# Replacements in a minibinder against a TIGR03089 family protein

The target is a TIGR03089 family protein from Actinomycetota, or possibly one domain of it.

Target sequence: MDVPAALAALQRRARTEGAEPLLTHYDLAGGGRTELSVATFANWVNKTANLIEDVGADAGQVGLPLATSRPGHWMTLIWPLAAWQRECTVSPSADHADVAVVGPDDSQPIVPGATFACSLHPLGLGLRDLPPGVLDYTTEALAQPDRAGTLPSGPNAPAWIDGATVLSHAEVADVTPVAERVLVRPSDALGTLRAALIAPLLGGGSAVVVEGDADDARVEAVRVAERCVE

Starting binder sequence: SRQEKVVEKVFENIDKDAKRILEPDKEKYKKKAEEVKEELEELAGKDFESFQDFLEEVFKLLSENLKPFPGGVTFDPFDFTNDED

Folding the sequences together gives this model.
């Protein structure tokens, strides 16, 4: 059965090294430090995959504008893997989306019955007082089982679409695997996804994402404290 | 209890975070962390209308006291609601 390489790595590592850190996120604008183990990240991915199935979006398009505004946030990074688990294509645009994933401040019902607002809360706590037609991601995801089915996706199936650019699973996973703990500064949506999640998943490593104002001294202090490689 | 499990996890994170605090702040952080641990034990013993209300109080306590130290608070979005079906 063909399973996208990063997803297969996540699923294997959740069984063999679930307690290891996978994603550490620093929000230098006062958000603190959030850390997900391989098992915790996989649990959120499974719950999100079940959510995609429940709204009838299997093999559809997940529109993830959140990846443009907060490309390195842990809530953002869960969605591509959950989407790929359900044979979906991911886009940083909500155009043509079967599911829309948005931040807490601009919550409009882009896709009826399938627009999810992410709180970006460090503990994952949900939002309150959302407009009609917008669902709280946390509430909906946490109501789901922590086990989910995986639909097959071949290496040539579409994984990422951005305007005229369409990348297959093989193309998205064409990165140098990372076996170590690496520091990542968020950039474009796909670049951040590759550096912070795909490369570490494939190589057995982990990522420390540092978001916010670029004070080089603070970033270096984080790198040293987290024992990241260059 | 679920509340006690959360507090145990938070204590573990505080202990790990303390090891990352840089020298100018180490003693001040240690004192604040001890105060926070005492308050967390009190929170764990209280009744809340929902488990999410409890988690909101934990988040508030950690944020108000430990977030001013760079890297001084770690949040683990572990599914504390796993038995809520």
């Amino acid at each position: 059965m063909d399973v996208p390489a990063a997803l297969a790595a996540l699923q294997r590592r959740a069984r063999t090294e679930g307690a290891e850190p996978l994603l550490t996120h620093y929000d230098l604008a006062g958000g603190g430090r959030t850390e997900l183990s391989v098992a915790t990240f996989a649990n959120w991915v499974n719950k999100t995959a079940n959510l995609i199935e429940d709204v009838g979006a299997d093999a559809g398009q997940v529109g993830l504008p959140l990846a443009t505004s907060r490309p390195g946030h842990w809530m953002t990074l869960i969605w591509p893997l959950a989407a790929w688990q359900r044979e979906c294509t991911v886009s940083p645009s909500a155009d043509h989306a079967d599911v829309a994933v948005v931040g807490p401040d601009d919550s409009q019902p882009i896709v009826p019955g399938a627009t999810f607002a992410c709180s970006l809360h460090p503990l994952g706590l949900g939002l309150r007082d959302l407009p009609p037609g917008v669902l709280d991601y946390t509430t909906e995801a946490l109501a789901q089982p922590d086990r989910a089915g995986t639909l097959p996706s071949g290496p040539n199936a579409p994984a990422w679409i951005d305007g005229a650019t369409v990348l297959s699973h093989a193309e998205v996973a064409d990165v140098t695997p990372v076996a170590e703990r690496v520091l990542v500064r968020p950039s474009d949506a796909l670049g951040t996804l590759r550096a912070a999640l795909i490369a570490p998943l494939l190589g057995g490593g982990s990522a420390v994402v540092v978001e916010g104002d670029a004070d080089d001294a603070r970033v270096e202090a984080v790198r040293v404290a987290e024992r990241c490689v260059e | 209890s679920r509340q006690e499990k959360v507090v145990e996890k938070v204590f573990e994170n505080i202990d790990k975070d303390a090891k990352r605090i840089l020298e100018p702040d180490k003693e001040k952080y240690k004192k604040k962390a001890e105060e926070v641990k005492e308050e967390l034990e009190e929170l764990a013993g209280k009744d809340f209308e929902s488990f999410q209300d409890f988690l909101e109080e934990v988040f508030k306590l950690l944020s108000e006291n430990l977030k001013p130290f760079p890297g001084g608070v770690t949040f683990d979005p572990f599914d504390f609601t796993n038995d809520e079906d």

All structures and binding outcomes described here are computed predictions, not experimental measurements.

## Trial 1: P70E + T74N

In a binder loop, P70 grazes target R218, while T74 packs against and hydrogen-bonds to target R33. Adding P70E + T74N should weaken binding, so the starting design remains the incumbent, the best design so far. E70 forms a salt bridge with R218 and N74 keeps the threonine's contacts, but binder K67 loses its hydrogen bond to the backbone of target G30. The new ion pair may not repay the loss of proline's rigidity.

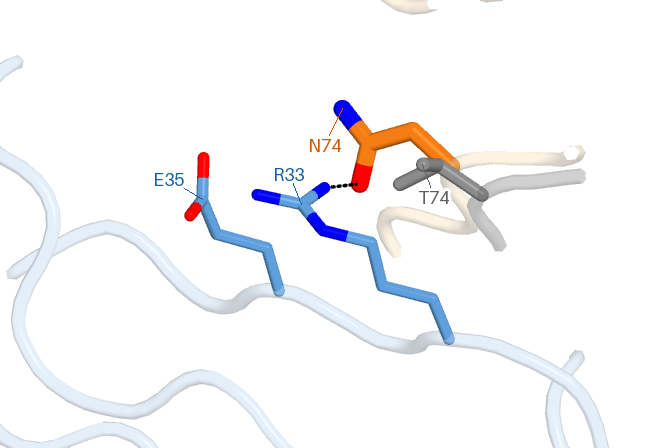
T74N is shown with the old side chain in gray, the new one in orange, and target R33 and E35 in blue. Dashes in these pictures mark polar contacts in a single prediction; only those that persist from model to model count as bonds in the text.

## Trial 2: V73T + D76Y + F78I + D79M

Binder V73, D76 and F78 only skim the target, whereas D79, in helix 4, lies against target L142 and forms a salt bridge with target K47. The predicted consequence is weakened binding, and the incumbent stays. T73 and I78 gain backbone hydrogen bonds, Y76 meets target E35, and M79 shifts to target T40 and N43. Losing the K47 salt bridge, along with that between binder E56 and target R128, may outweigh these gains.

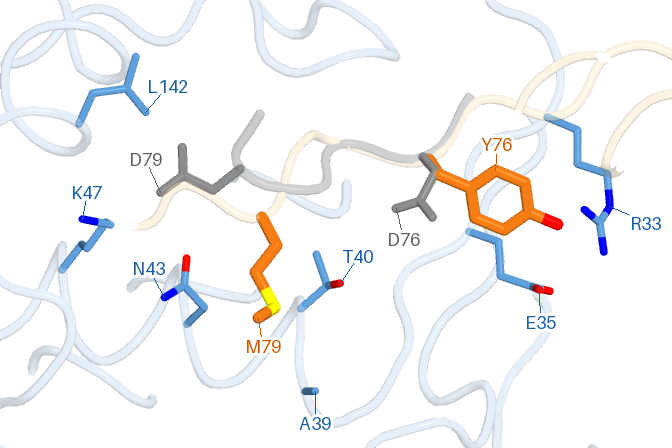
D79M and D76Y are shown with target E35, T40, N43, K47 and L142.

## Trial 3: R20L + E56D + K67M + P77I

Binder R20 and E56 form salt bridges with target E226 and R128, respectively, K67 hydrogen-bonds to target G30, and P77 nestles among target T34, L36, W74 and L123. With these replacements, the binder is expected to bind much less tightly, and none is kept. No reliable bound structure emerges. Disturbing several anchors together is a plausible cause, though their effects cannot be separated.

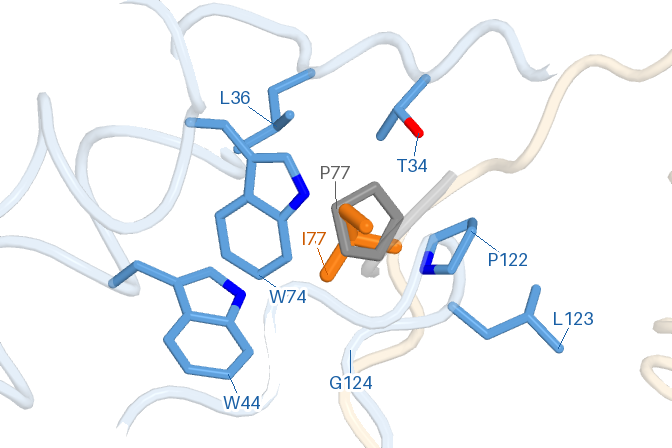
P77I is shown with target T34, L36, W44, W74 and L123.

## Trial 4: Q52Y + F59N + P70E + V73D

F59, in binder helix 3, rests on target H121, P122 and L123, while binder Q52, P70 and V73 make only glancing contacts. The variant is predicted to fall far short of the incumbent and is dropped. Its placement on the target is uncertain. A small polar asparagine probably substitutes poorly for the phenyl ring, but the other replacements may contribute.

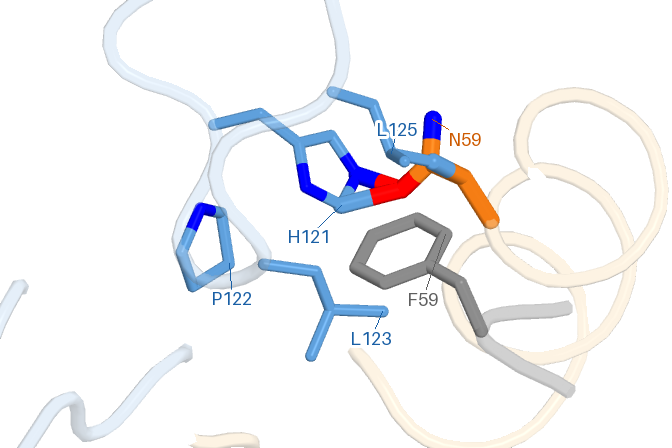
F59N is shown with target H121, P122, L123 and L125.

## Trial 5: T81L + N82M

In binder helix 4, T81 brushes target L142, and N82 brushes target K47 and D146. This variant is predicted to bind the target better and becomes the incumbent. L81 packs against target G124, L125 and L142, and M82 against target W44. Binder F78 also settles onto target W44 and W74. Covering this largely nonpolar surface with hydrophobic side chains likely explains the gain, although neither replacement is tested alone.

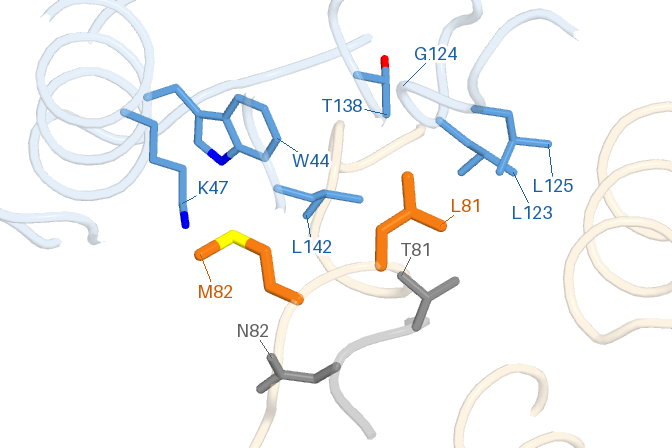
T81L + N82M is shown with target W44, G124, L125 and L142, the old binder overlaid on the new pose.

## Trial 6: G71M + P77I

Binder loop residue G71 lightly touches target Y26 and R33, and P77, in helix 4, sits against target T34, L36 and W74. Introduced together, the replacements are a large predicted setback and are discarded. The complex cannot be modelled with confidence. Glycine permits unusual backbone angles and proline restricts them, so either change could distort this stretch of the binder.

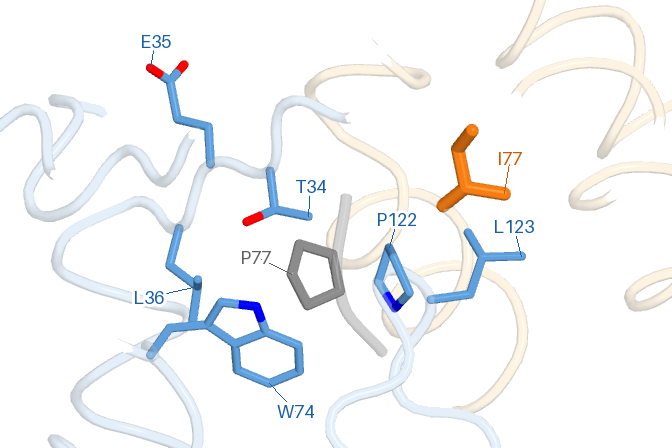
P77I is shown with target T34, L36 and W74, the variant overlaid on the earlier design's pose.

## Trial 7: R20Y + D76M

R20, in binder helix 1, contacts target R33 and A225 and pairs with target E226; binder D76 skims target E35, P122 and L123. Adding R20Y + D76M should make binding far weaker, so the incumbent stands. There is no dependable pose to inspect. Tyrosine would remove a positive charge near R33, but arginine's reach and polar interactions may be worth more than that relief.

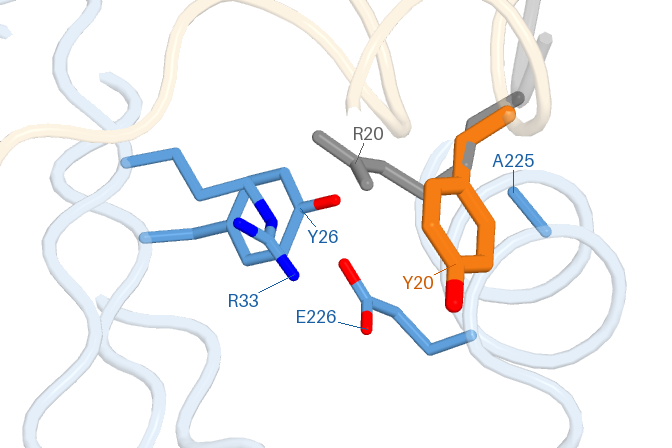
R20Y is shown with target Y26, R33, A225 and E226.

## Trial 8: F59W + D76E

Binder F59 lies against target H121 and P122, and binder D76 has only marginal contacts. The computed consequence is greatly weakened binding, and neither replacement is retained. W59 contacts target H121 and L123, leaving P122, while E76 stays marginal. Binder F78 loses its packing with target W44, W74 and M75. The bulkier indole may shift how the binder sits, although a role for E76 cannot be excluded.

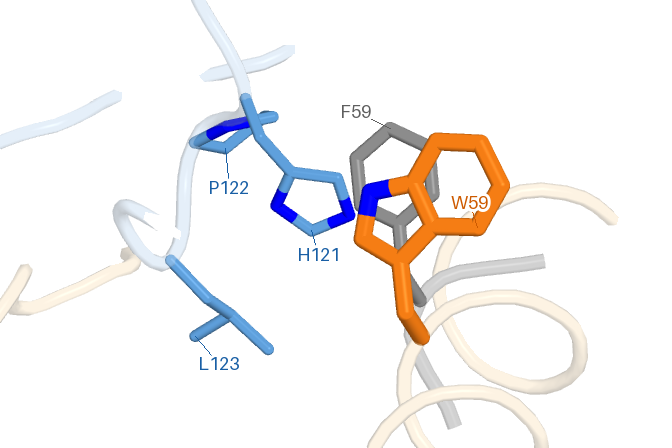
F59W is shown with target H121, P122 and L123.

## Trial 9: L22F + G71Y

Binder loop residue L22 rests on target A221 and V224, and G71 grazes target Y26 and R33. With L22F + G71Y, the binder is expected to bind less tightly, leaving the incumbent in place. F22 keeps only V224, Y71 reaches target A225, and binder K67 and F78 lose some packing. The added rings may be too bulky to lie well along this target helix.

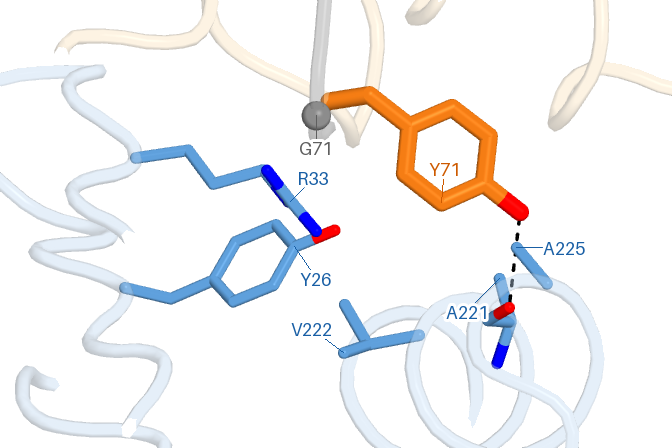
G71Y is shown with target Y26, R33, A221 and A225.

## Trial 10: P77D + F78Q

Binder P77 contacts target T34, L36 and W74, while F78 covers target W44, W74, M75 and G124 and shares a backbone hydrogen bond with target L123. The binder bearing both replacements is predicted to underperform the incumbent by a wide margin and is set aside. Q78 still reaches the tryptophans, but D77 merely brushes target E35 and T40. Vacating proline's largely nonpolar niche is a likely contributor.

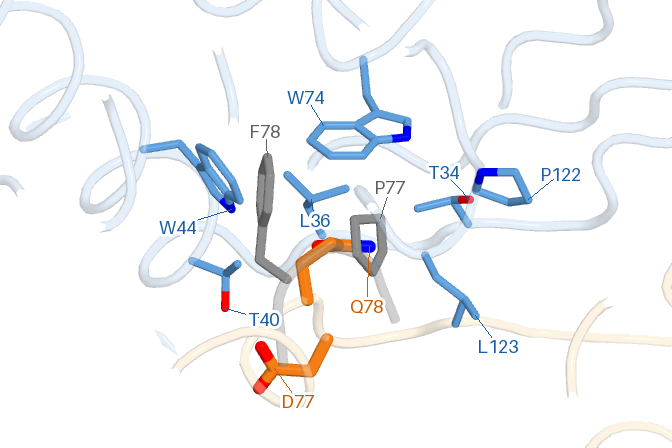
P77D + F78Q is shown with target T34, L36, T40, W44 and W74.

## Trial 11: R20I + F59L + T74Q + P77Y

Binder R20 pairs with target E226, F59 leans on target H121 and P122, T74 hydrogen-bonds to target R33, and P77 fits against target T34, L36 and W74. The prediction for this variant is much poorer binding, and it is not adopted. No trustworthy pose is available to explain the result, though tyrosine may be too large for the proline site.

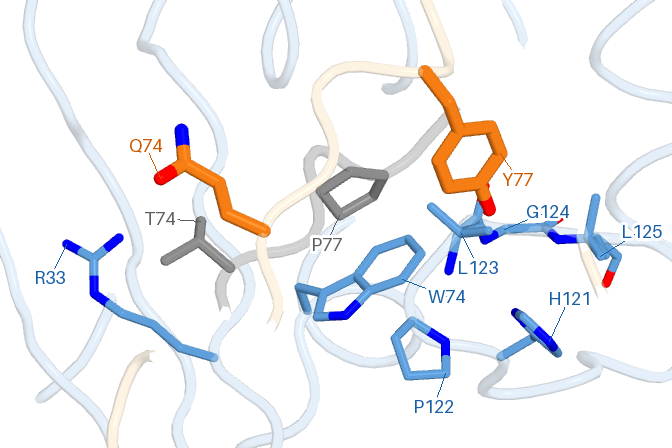
P77Y and T74Q are shown with target R33, W74, P122 and L123, the variant overlaid on the earlier design's pose.

## Trial 12: R20K + F75M

Binder R20 contacts target R33, A225 and E226. Binder loop residue F75 pairs its backbone with target strand residues R33 and E35 and packs against target P122 and L123. Introduced into this binder, R20K + F75M is a major predicted setback and is rejected. M75 preserves the phenylalanine's contacts, but K20 loses A225 and E226 while staying near the like-charged R33. Positive charge alone may not suffice at position 20, though losing the rigid ring at 75 could also matter.

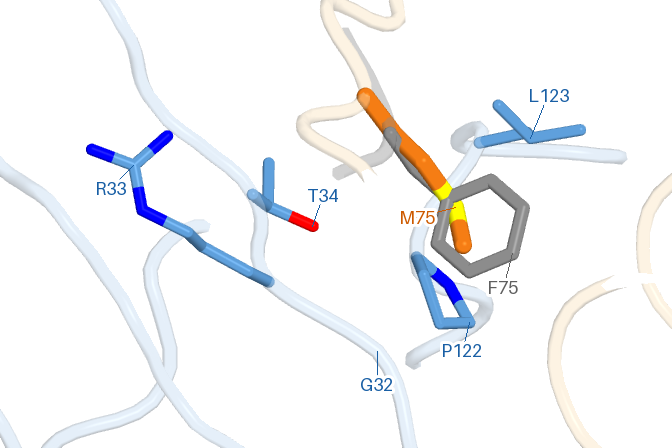
F75M is shown with target G32, R33, T34, P122 and L123.

## Trial 13: R20L + T74Y

Binder R20 and T74 both touch target R33, the threonine through a hydrogen bond, and R20 also reaches target A225 and E226. Adding R20L + T74Y should weaken binding sharply, so the incumbent is unchanged. L20 retains only A225, and Y74 rests on R33 without hydrogen bonding. Binder V73 also loses its backbone bond to R33. Packing seems a poor substitute for polar interactions around this arginine.

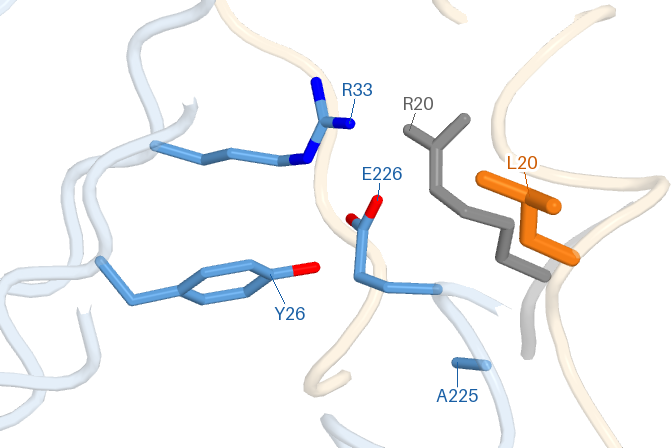
R20L is shown with target Y26, R33, A225 and E226.

## Trial 14: F48Y + D83I

F48 and D83 lie in binder loops, and neither touches the target consistently. The predicted consequence is strengthened binding, and the variant becomes the incumbent. Y48 and I83 likewise make no lasting contact, so the interface does not explain the gain. An effect on the binder's conformation or net charge is possible.

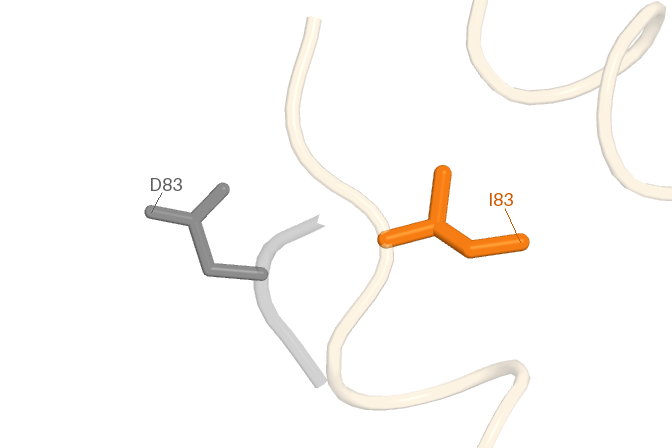
D83I is shown with no target residue close enough to draw.

## Trial 15: Q52W + V73P

Q52, in binder helix 3, skims target L125 and R128, and binder V73 shares a backbone hydrogen bond with target R33. With Q52W + V73P, the binder is expected to bind more tightly, and both replacements are carried forward. W52 spreads over target L125, G126 and T138, while P73 keeps the backbone bond. The indole probably buries more surface and proline may stiffen the loop, but their shares are unresolved.

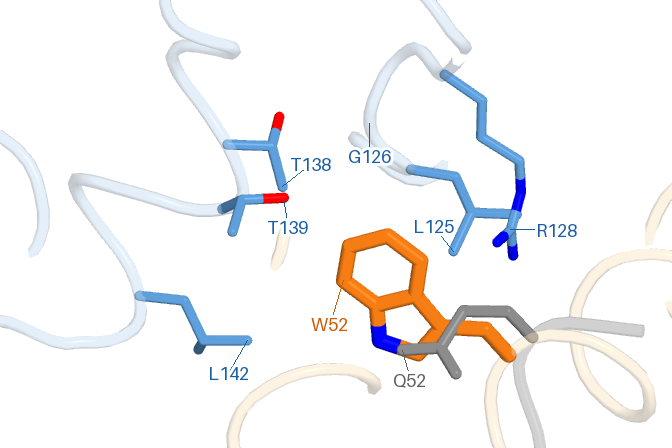
Q52W is shown with target L125, G126, R128 and T138.

## Trial 16: P24E + E38K

P24 and E38 belong to binder helix 2 and make no persistent target contact. The binder bearing P24E + E38K is predicted to perform about like the incumbent, which is retained. Neither new residue engages the target, and packing elsewhere shows both gains and losses. These positions probably tolerate change because they lie outside the interface.

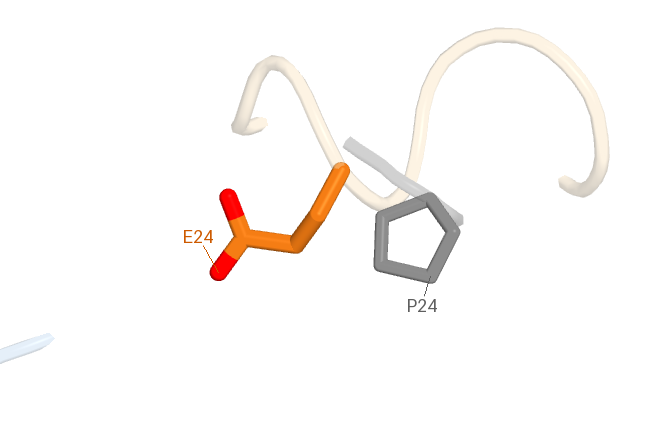
P24E is shown with no target residue near enough to appear.

## Trial 17: D17A + K19E + P24E + F78D

Binder D17, K19 and P24 lack stable target contacts, whereas F78 packs against target W44, W74, M75, I78 and G124. This variant is predicted to bind better and replaces the incumbent. D78 rests on target T40 and hydrogen-bonds to target N43 and W44, and binder K67 gains hydrogen bonds to the backbone of target L28 and A29. E19 just reaches target R227, while A17 and E24 remain unengaged. The new polar contacts may compensate for the lost aromatic packing, although F78D cannot be credited alone.

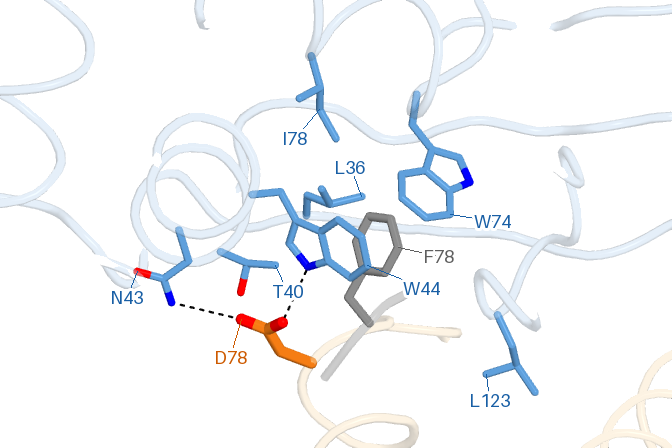
F78D is shown with target T40, N43, W44, W74 and L123.

## The resulting design and what the predictions favor

The best design overall carries D17A + K19E + P24E + F48Y + Q52W + V73P + F78D + T81L + N82M + D83I. It is predicted to bind far better than the starting binder, and its interface is modelled with confidence.

Final binder sequence: SRQEKVVEKVFENIDKAAERILEEDKEKYKKKAEEVKEELEELAGKDYESFWDFLEEVFKLLSENLKPFPGGPTFDPDDFLMIED

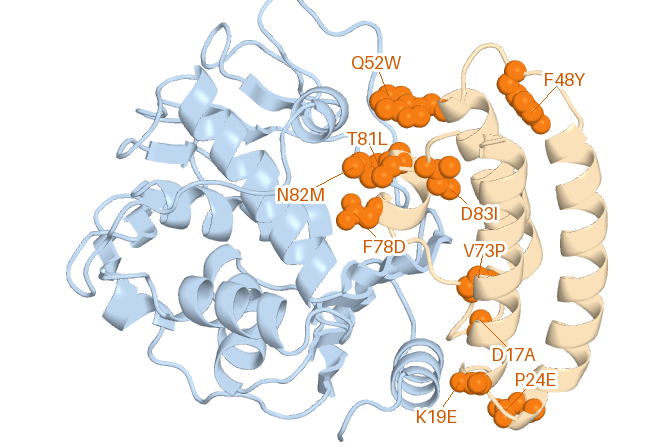
The whole final complex is shown with the target in pale blue, the binder in pale orange, and side chains that differ from the start as orange spheres.

Because every trial combines replacements, preferences at single positions are inferences. The predictions favor hydrophobic coverage of the target loop from H121 to G126, supplied by binder W52, L55, F59, F75, F80 and L81. They also favor a binder backbone that pairs with target R33 and E35 at position 75, followed by a compact proline at 77 against target T34, L36 and W74. Modest nonpolar residues, binder L22 and P70, line the target helix from A221 to A225.

Polar side chains complete the modelled interface: binder T74 hydrogen-bonds to target R33, E56 to target H121, and K67 to the backbone of target L28 and A29. Binder position 78 need not be aromatic, since aspartate there can hydrogen-bond to target N43 and W44. Arginine appears preferred at binder position 20, although its salt bridge to target E226 is not among the final contacts and so cannot be the whole reason.

The predictions argue against replacing binder R20, F59 or P77, as every variant that does so fares far worse. They also disfavor bulky residues at binder G71 and departures from threonine at 74. The more promising route is to preserve those residues and add nonpolar bulk where a polar side chain only skims a hydrophobic patch, as at binder positions 52 and 81.